Substitutions in a Minibinder Designed Against a MarR Family Regulator

The target was a MarR family transcriptional regulator from Lactobacillaceae.

Target sequence: MNKDEHLYDELCLSIYNTNRYFHHLYGYVLEKYDLSYLQYMSLLIIYKQNSVKLMDIGAELELSSNTLTPVIEKLVNKSWIIKVQSSQDRRVKVLKMSDQKVTTFERILYEIRIMRDNLIHQSGRPIEEVLRENQALNQVLKKMIQEKKRYEDEL

Starting binder sequence: MAKEFQKLLKELEKNFKSREAFENFVFLAIKEGHEELEKKLKGDPELSKITFEFLQSIFDPKKLEKLFKKYGKSKILKFLVDKVKKKAKEVMQ

Predicted starting complex, target first:
Amino acid sequence: MNKDEHLYDELCLSIYNTNRYFHHLYGYVLEKYDLSYLQYMSLLIIYKQNSVKLMDIGAELELSSNTLTPVIEKLVNKSWIIKVQSSQDRRVKVLKMSDQKVTTFERILYEIRIMRDNLIHQSGRPIEEVLRENQALNQVLKKMIQEKKRYEDEL
Amino acid sequence: MAKEFQKLLKELEKNFKSREAFENFVFLAIKEGHEELEKKLKGDPELSKITFEFLQSIFDPKKLEKLFKKYGKSKILKFLVDKVKKKAKEVMQ
Repeated sequence: MNKDEHLYDELCLSIYNTNRYFHHLYGYVLEKYDLSYLQYMSLLIIYKQNSVKLMDIGAELELSSNTLTPVIEKLVNKSWIIKVQSSQDRRVKVLKMSDQKVTTFERILYEIRIMRDNLIHQSGRPIEEVLRENQALNQVLKKMIQEKKRYEDEL
Repeated sequence: MAKEFQKLLKELEKNFKSREAFENFVFLAIKEGHEELEKKLKGDPELSKITFEFLQSIFDPKKLEKLFKKYGKSKILKFLVDKVKKKAKEVMQ
């Protein structure tokens, strides 16, 4: 059906562009601090959880340690993150935000929040509904990928 | 008006150990002013818009000049600017 094919192409292109546009908009804030989007997301996880292992960041972002390790090392070199011994196991190191960068990171968070508030006002849609719709789509996409893997394993 | 405010920011910066510390102080003043206005102007889309443009513009002389031209009659921008001035004077005595 021509209408169904058209909608499929439009959905894929729209999601692709939405992702590019978010990265671009976040760039208006993050560029001033010499941070990439992935560096920002890593810092956000560390900030929210106070201290975390590299593996915990990887699990949250669905990224391998190989991908994440150079990102984290750059943040250490820029004095955003320090490595400290875990209070629970002194042989384990955790990542914590540098005390000197906490206020600067809170500045970044506030600037991004204000930018998002402006976006939400212009769109007229509640942020919770947008989030729910995207999460529901992602769950379906993950299930379809998982089903394709089972089919391939059976052959 | 923009030049007088920029002169104040240059003098204020001398009171801080680093550019980062100066910028964070100014940011906190703007944040305080924004939060005060939020209580009065609940849901006003102009508040978030002007505050964001101010935050993006305040440390770039050309951008700040354009901002003052665009919002020269805005009570929101004036309030935020005055909050920064007030906080600056408390530091500089």

All structures and effects on binding described here were computed, and none was measured.

Following the substitutions E20L and S48V in the binder, predicted binding was reduced, and the starting design remained the baseline. E20, in helix 2, had formed a salt bridge with target K101 and a hydrogen bond to target T104, neither of which a leucine side chain can make. S48, in helix 3, had only grazed the target. The variant could not be placed reliably, so the loss of polar contacts was only a likely cause.

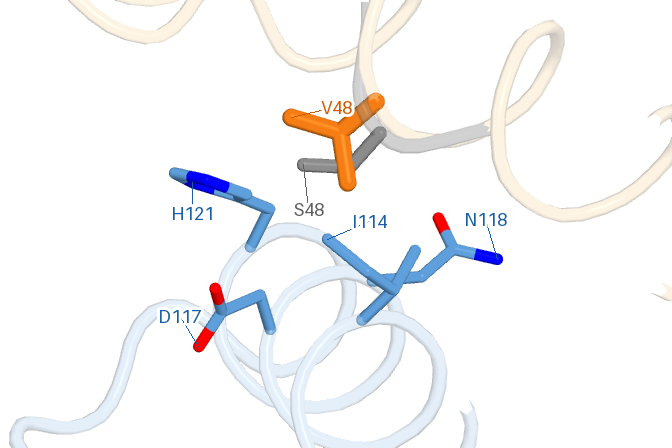
S48V near target I114, D117, N118 and H121, with the variant overlaid on the earlier pose (old side chain gray, new side chain orange, target residues blue). Dashes in these pictures mark polar contacts in a single prediction; the text counts only contacts that most of the models share.

The F52R/Q56R variant's predicted affinity was lower than that of the baseline. F52, in helix 3, had packed against target V29, I114 and M115. Arginine still reached the latter two but lost V29, and it brought a charge to a hydrophobic patch, which was probably unfavorable. R56, like the glutamine before it, made only marginal contact.

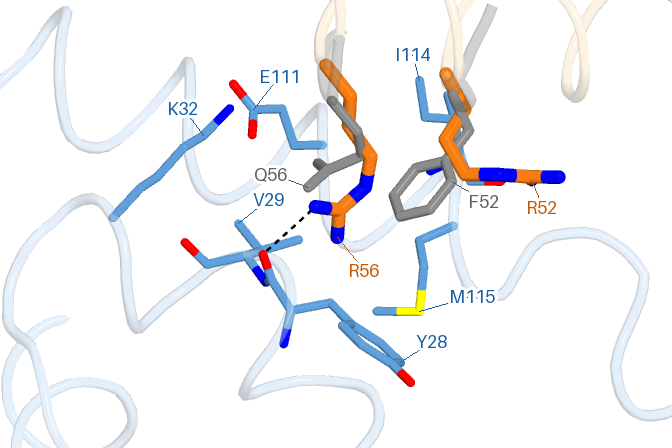
F52R and Q56R with target Y28, V29, K32, E111, I114 and M115.

Helix 2 was next changed by E23D and K31R, and the computed outcome was a decline. Both substitutions preserved charge: D23 kept the salt bridge with target R107, and R31 still lay against target Y110. However, binder N24 lost its hydrogen bond to R107, suggesting that altered side-chain lengths had disturbed the local geometry.

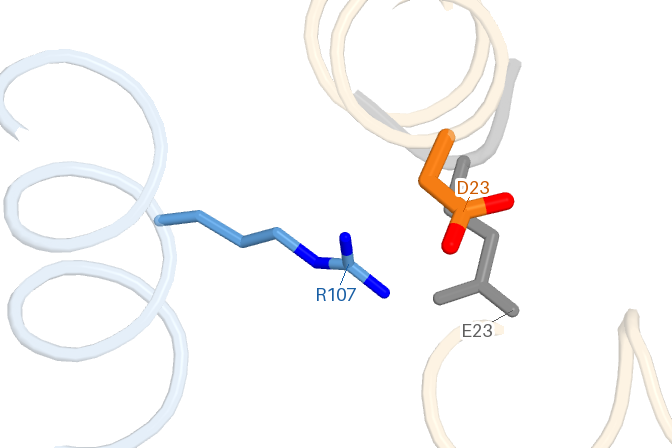
E23D beside target R107.

After G33S, K40E and G43L were introduced together, modelled binding was enhanced, and this variant became the baseline. Positions 33 and 40, in helix 2, had no persistent target contact before or after, while loop position 43 continued to brush target H121. These contacts did not explain the gain. Replacing glycines may have stiffened the binder, but no single substitution could be credited.

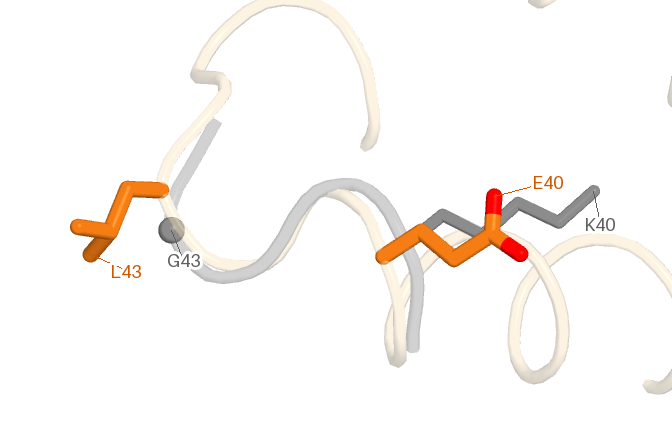
G43L and K40E, with no target residue near enough to be drawn.

For the N24Q/F52N variant, expected affinity was far below that of the new baseline, and the binding mode was uncertain. N24, in helix 2, had packed against target T103 and hydrogen-bonded to T104 and R107, an arrangement that a longer amide might not reproduce. Asparagine at position 52 offered little of the nonpolar surface with which phenylalanine had covered target V29, E111, I114 and M115.

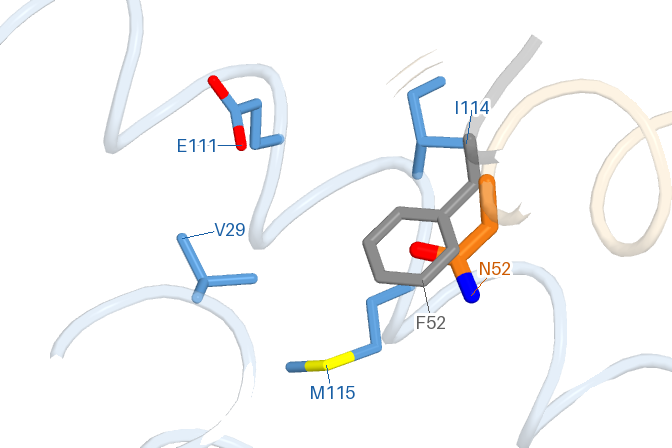
F52N with target V29, E111, I114 and M115.

The substitutions E20A, F27L and F59R were then combined, and the result was a steep decline in predicted binding, with no dependable model of the complex. Alanine removed the carboxylate that had engaged target K101 and T104. Leucine replaced the helix 2 ring that had rested on target R107 and Y110, and arginine put a positive charge in a loop near R107. Any of these could have contributed.

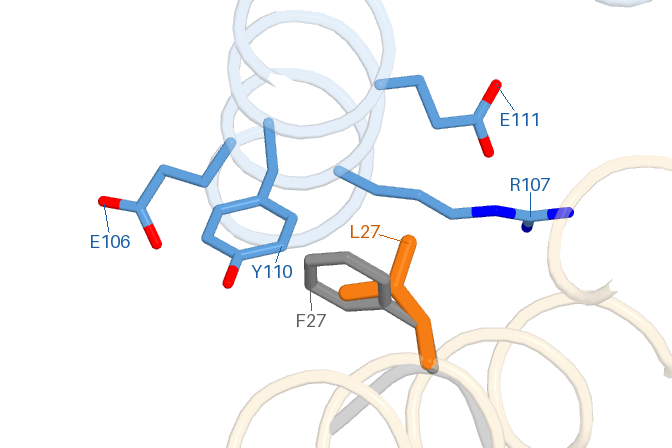
F27L, overlaid on the earlier pose, with target E106, R107, Y110 and E111.

Following N24D and Q56Y, computed binding was greatly reduced, and the binder's position was unresolved. Aspartate resembles asparagine in shape, but its side chain cannot donate a hydrogen bond, which may have mattered beside target T104. In this baseline Q56 hydrogen-bonded to target K32 and E111, and a bulky, rigid tyrosine may have fitted that site poorly.

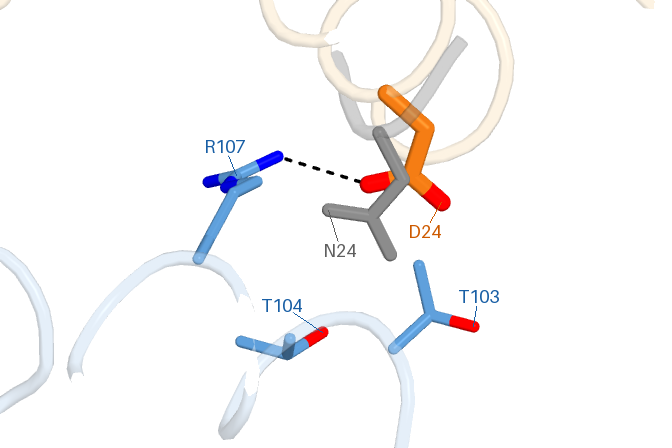
N24D with target T103, T104 and R107.

The E23Q/K49G/F52I variant had a much lower predicted affinity than the baseline. Q23 still touched target R107, but a hydrogen bond replaced the salt bridge. I52 retained target E111 and I114 while losing V29 and M115, apparently too short to span the patch. Nearby, the hydrogen bonds from binder L55 and Q56 to the target disappeared. Position 49 only skimmed target N118 with either residue, although glycine may have loosened helix 3.

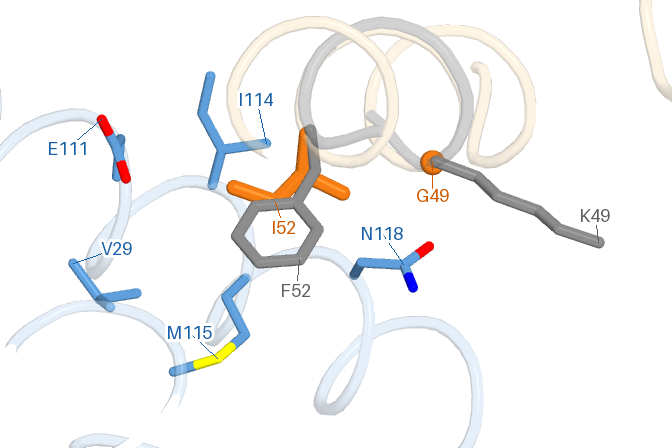
F52I and K49G with target V29, E111, I114, M115 and N118.

A single substitution, L55H, was made in helix 3, and the outcome was a large decline in modelled binding. L55 had packed against target E111, while its backbone hydrogen-bonded to target K32. No reliable pose emerged with histidine. Because the backbone group was still available, the result pointed to the side chain, with a flat, polar ring probably a poor replacement for leucine.

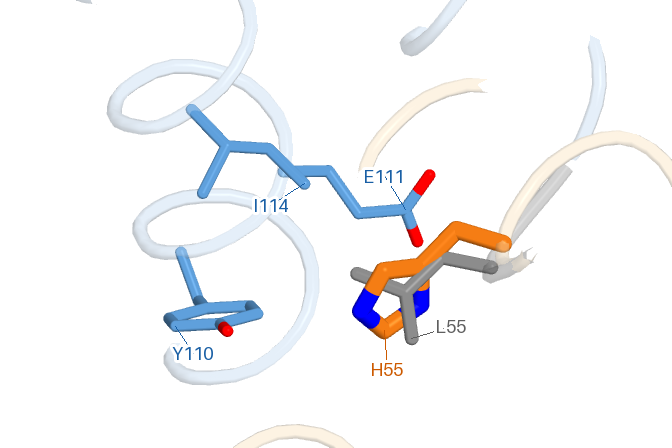
L55H with target Y110, E111 and I114.

With the loop substitution F59N, predicted binding was enhanced, and the variant became the baseline. F59 had lain at the fringe of target R107, and N59 made no lasting target contact. Elsewhere, binder F27 gained packing on target E106, H34 a hydrogen bond to Y110, and T51 packing on I114, while the N24–R107 and L55–K32 hydrogen bonds were lost. The benefit thus appeared indirect, perhaps because removing a little-used ring let the helices settle differently.

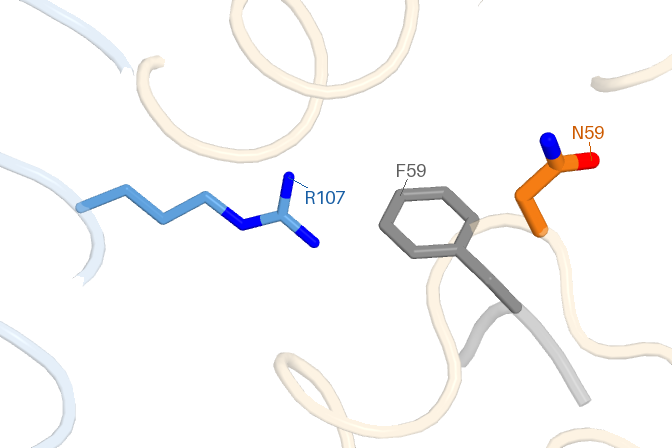
F59N near target R107.

The G72P variant's computed affinity was lower than that of the updated baseline. Neither glycine nor proline at this loop position held a contact with the target. Binder F52 lost its packing on target E111, but N24 and S48 gained contacts, so the interface gave no clear explanation. Proline may have restricted a turn that relied on glycine's flexibility.

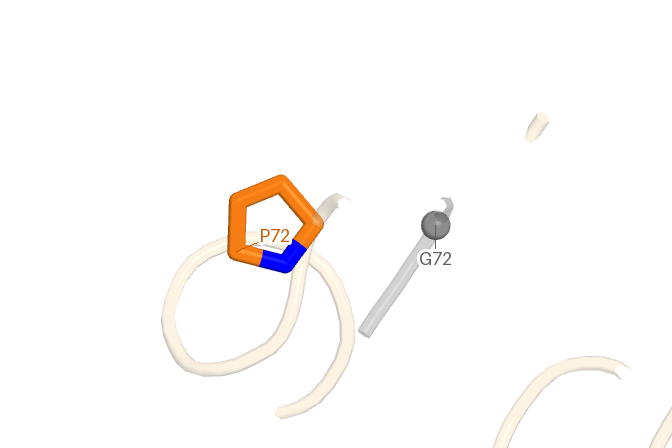
G72P, with no target residue within drawing range.

The binder then received E35N, E38S and L55V, and the outcome was a sharp decline in expected binding, with no convincing placement. E35 had been peripheral to target Y110. E38, also in helix 2, had formed a salt bridge with target R113, despite lying near the like-charged D117, and serine could not preserve that pairing. Valine is shorter than leucine and less suited to helices, so it may also have compromised the packing against target E111.

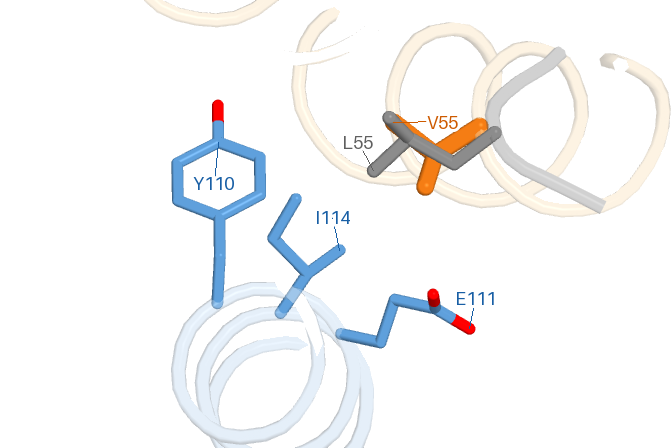
L55V with target Y110, E111 and I114.

Following E23K, E35R and F52I, predicted binding was greatly reduced, and the complex could not be modelled with confidence. K23 set a positive charge where glutamate had paired with target R107, and R35 reversed another charge at the edge of the site. Isoleucine again replaced the ring at position 52. Repulsion and poorer packing were both plausible causes.

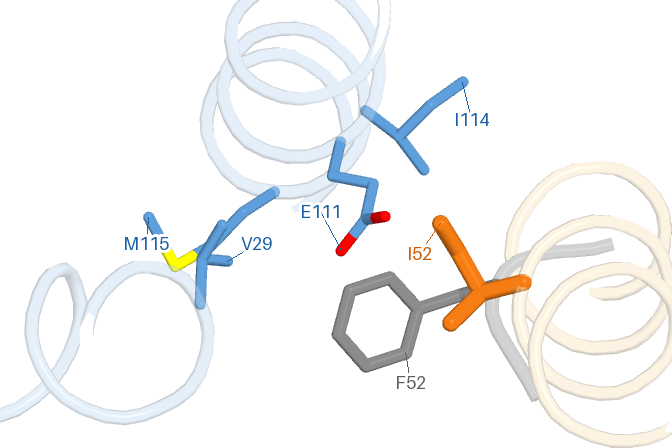
F52I with target V29, E111, I114 and M115.

The E20R variant's modelled affinity fell far below that of the baseline, and it had no well-defined pose. Arginine replaced the carboxylate that had engaged target K101 and T104, presumably turning attraction to the lysine into repulsion. This substitution isolated position 20, and it agreed with the declines of the variants containing leucine or alanine there.

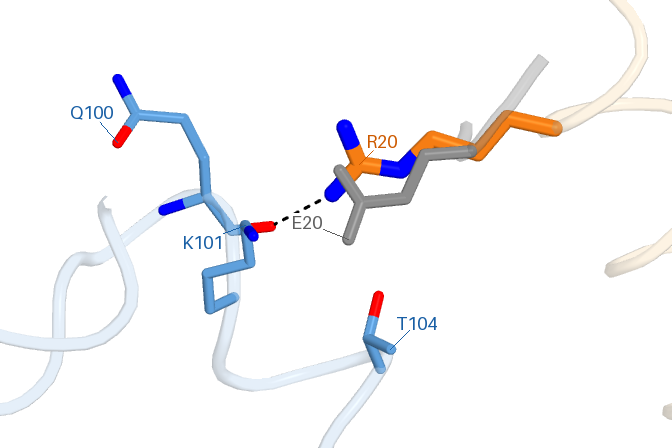
E20R with target Q100, K101 and T104.

Helix 3 was changed by S48N and Q56M, and the predicted outcome was an improvement, which was carried forward. N48 packed against target I114, which serine had hardly reached. M56 exchanged glutamine's hydrogen bonds to target K32 and E111 for packing against the same residues, probably because a flexible, nonpolar chain can lie along their aliphatic portions. Binder N24 also regained its hydrogen bond to target R107. The contributions of the two substitutions were not separated.

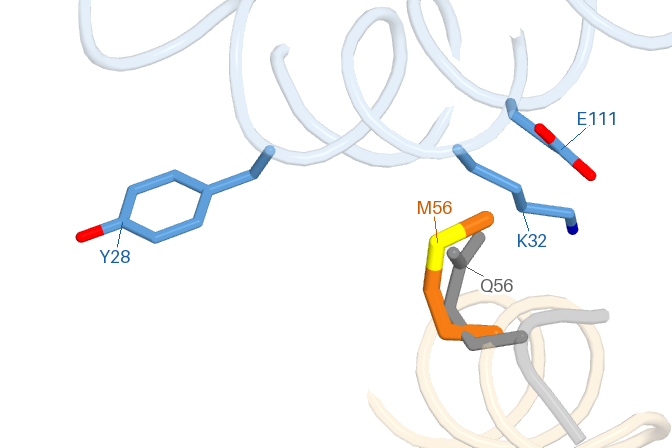
Q56M with target Y28, K32 and E111.

For the K31E/E38N/F52W variant, computed affinity was far lower than that of the baseline, and no trustworthy pose was obtained. K31 had packed against target Y110, and glutamate offered a shorter chain of opposite charge. N38 lacked the charge needed for the salt bridge with target R113. Tryptophan kept position 52 aromatic but may have been too large for the space among target V29, I114 and M115.

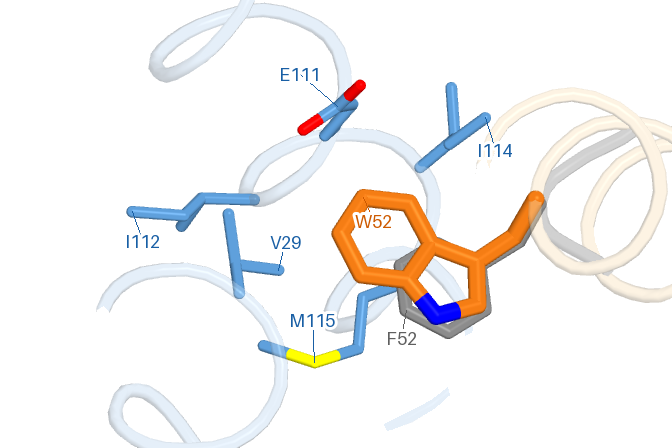
F52W, overlaid on the earlier pose, with target V29, E111, I112, I114 and M115.

The best design overall carried G33S, K40E, G43L, S48N, Q56M and F59N. Its interface was modelled with confidence, and its predicted binding was far better than that of the starting design.

Final binder sequence: MAKEFQKLLKELEKNFKSREAFENFVFLAIKESHEELEKELKLDPELNKITFEFLMSINDPKKLEKLFKKYGKSKILKFLVDKVKKKAKEVMQ

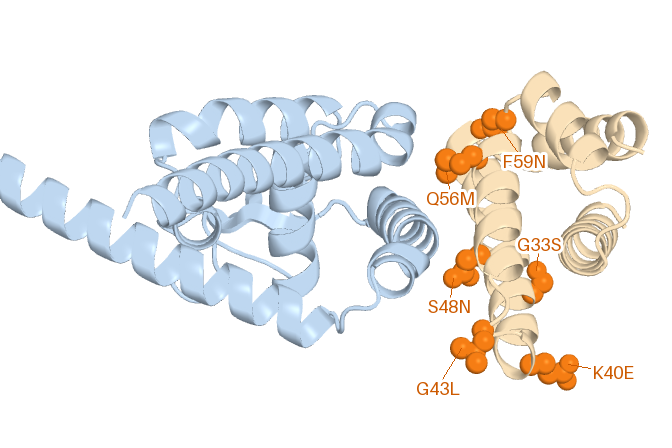
The final complex, with the target in pale blue, the binder in pale orange and side chains that differ from the start as orange spheres.

Taken together, the predictions favored a binder whose helix 2 presented glutamates at positions 20, 23 and 38 to target K101, R107 and R113, respectively. Along the same helix, they favored the short amide of N24 beside target T103, T104 and R107, with F27, K31 and H34 gathered around target Y110. On helix 3, they favored phenylalanine at position 52 across target V29, I114 and M115, and leucine at position 55 against target E111. The gains came from around this core, with N48 and M56 adding packing and a small polar residue preferred to phenylalanine at position 59.

The clearest changes to avoid, each tested alone, were a positive charge at position 20, histidine at position 55 and proline at position 72. The predictions also argued against neutralizing the interface glutamates or replacing N24 or F52, even with similar residues, although that evidence came from combined substitutions and was less certain.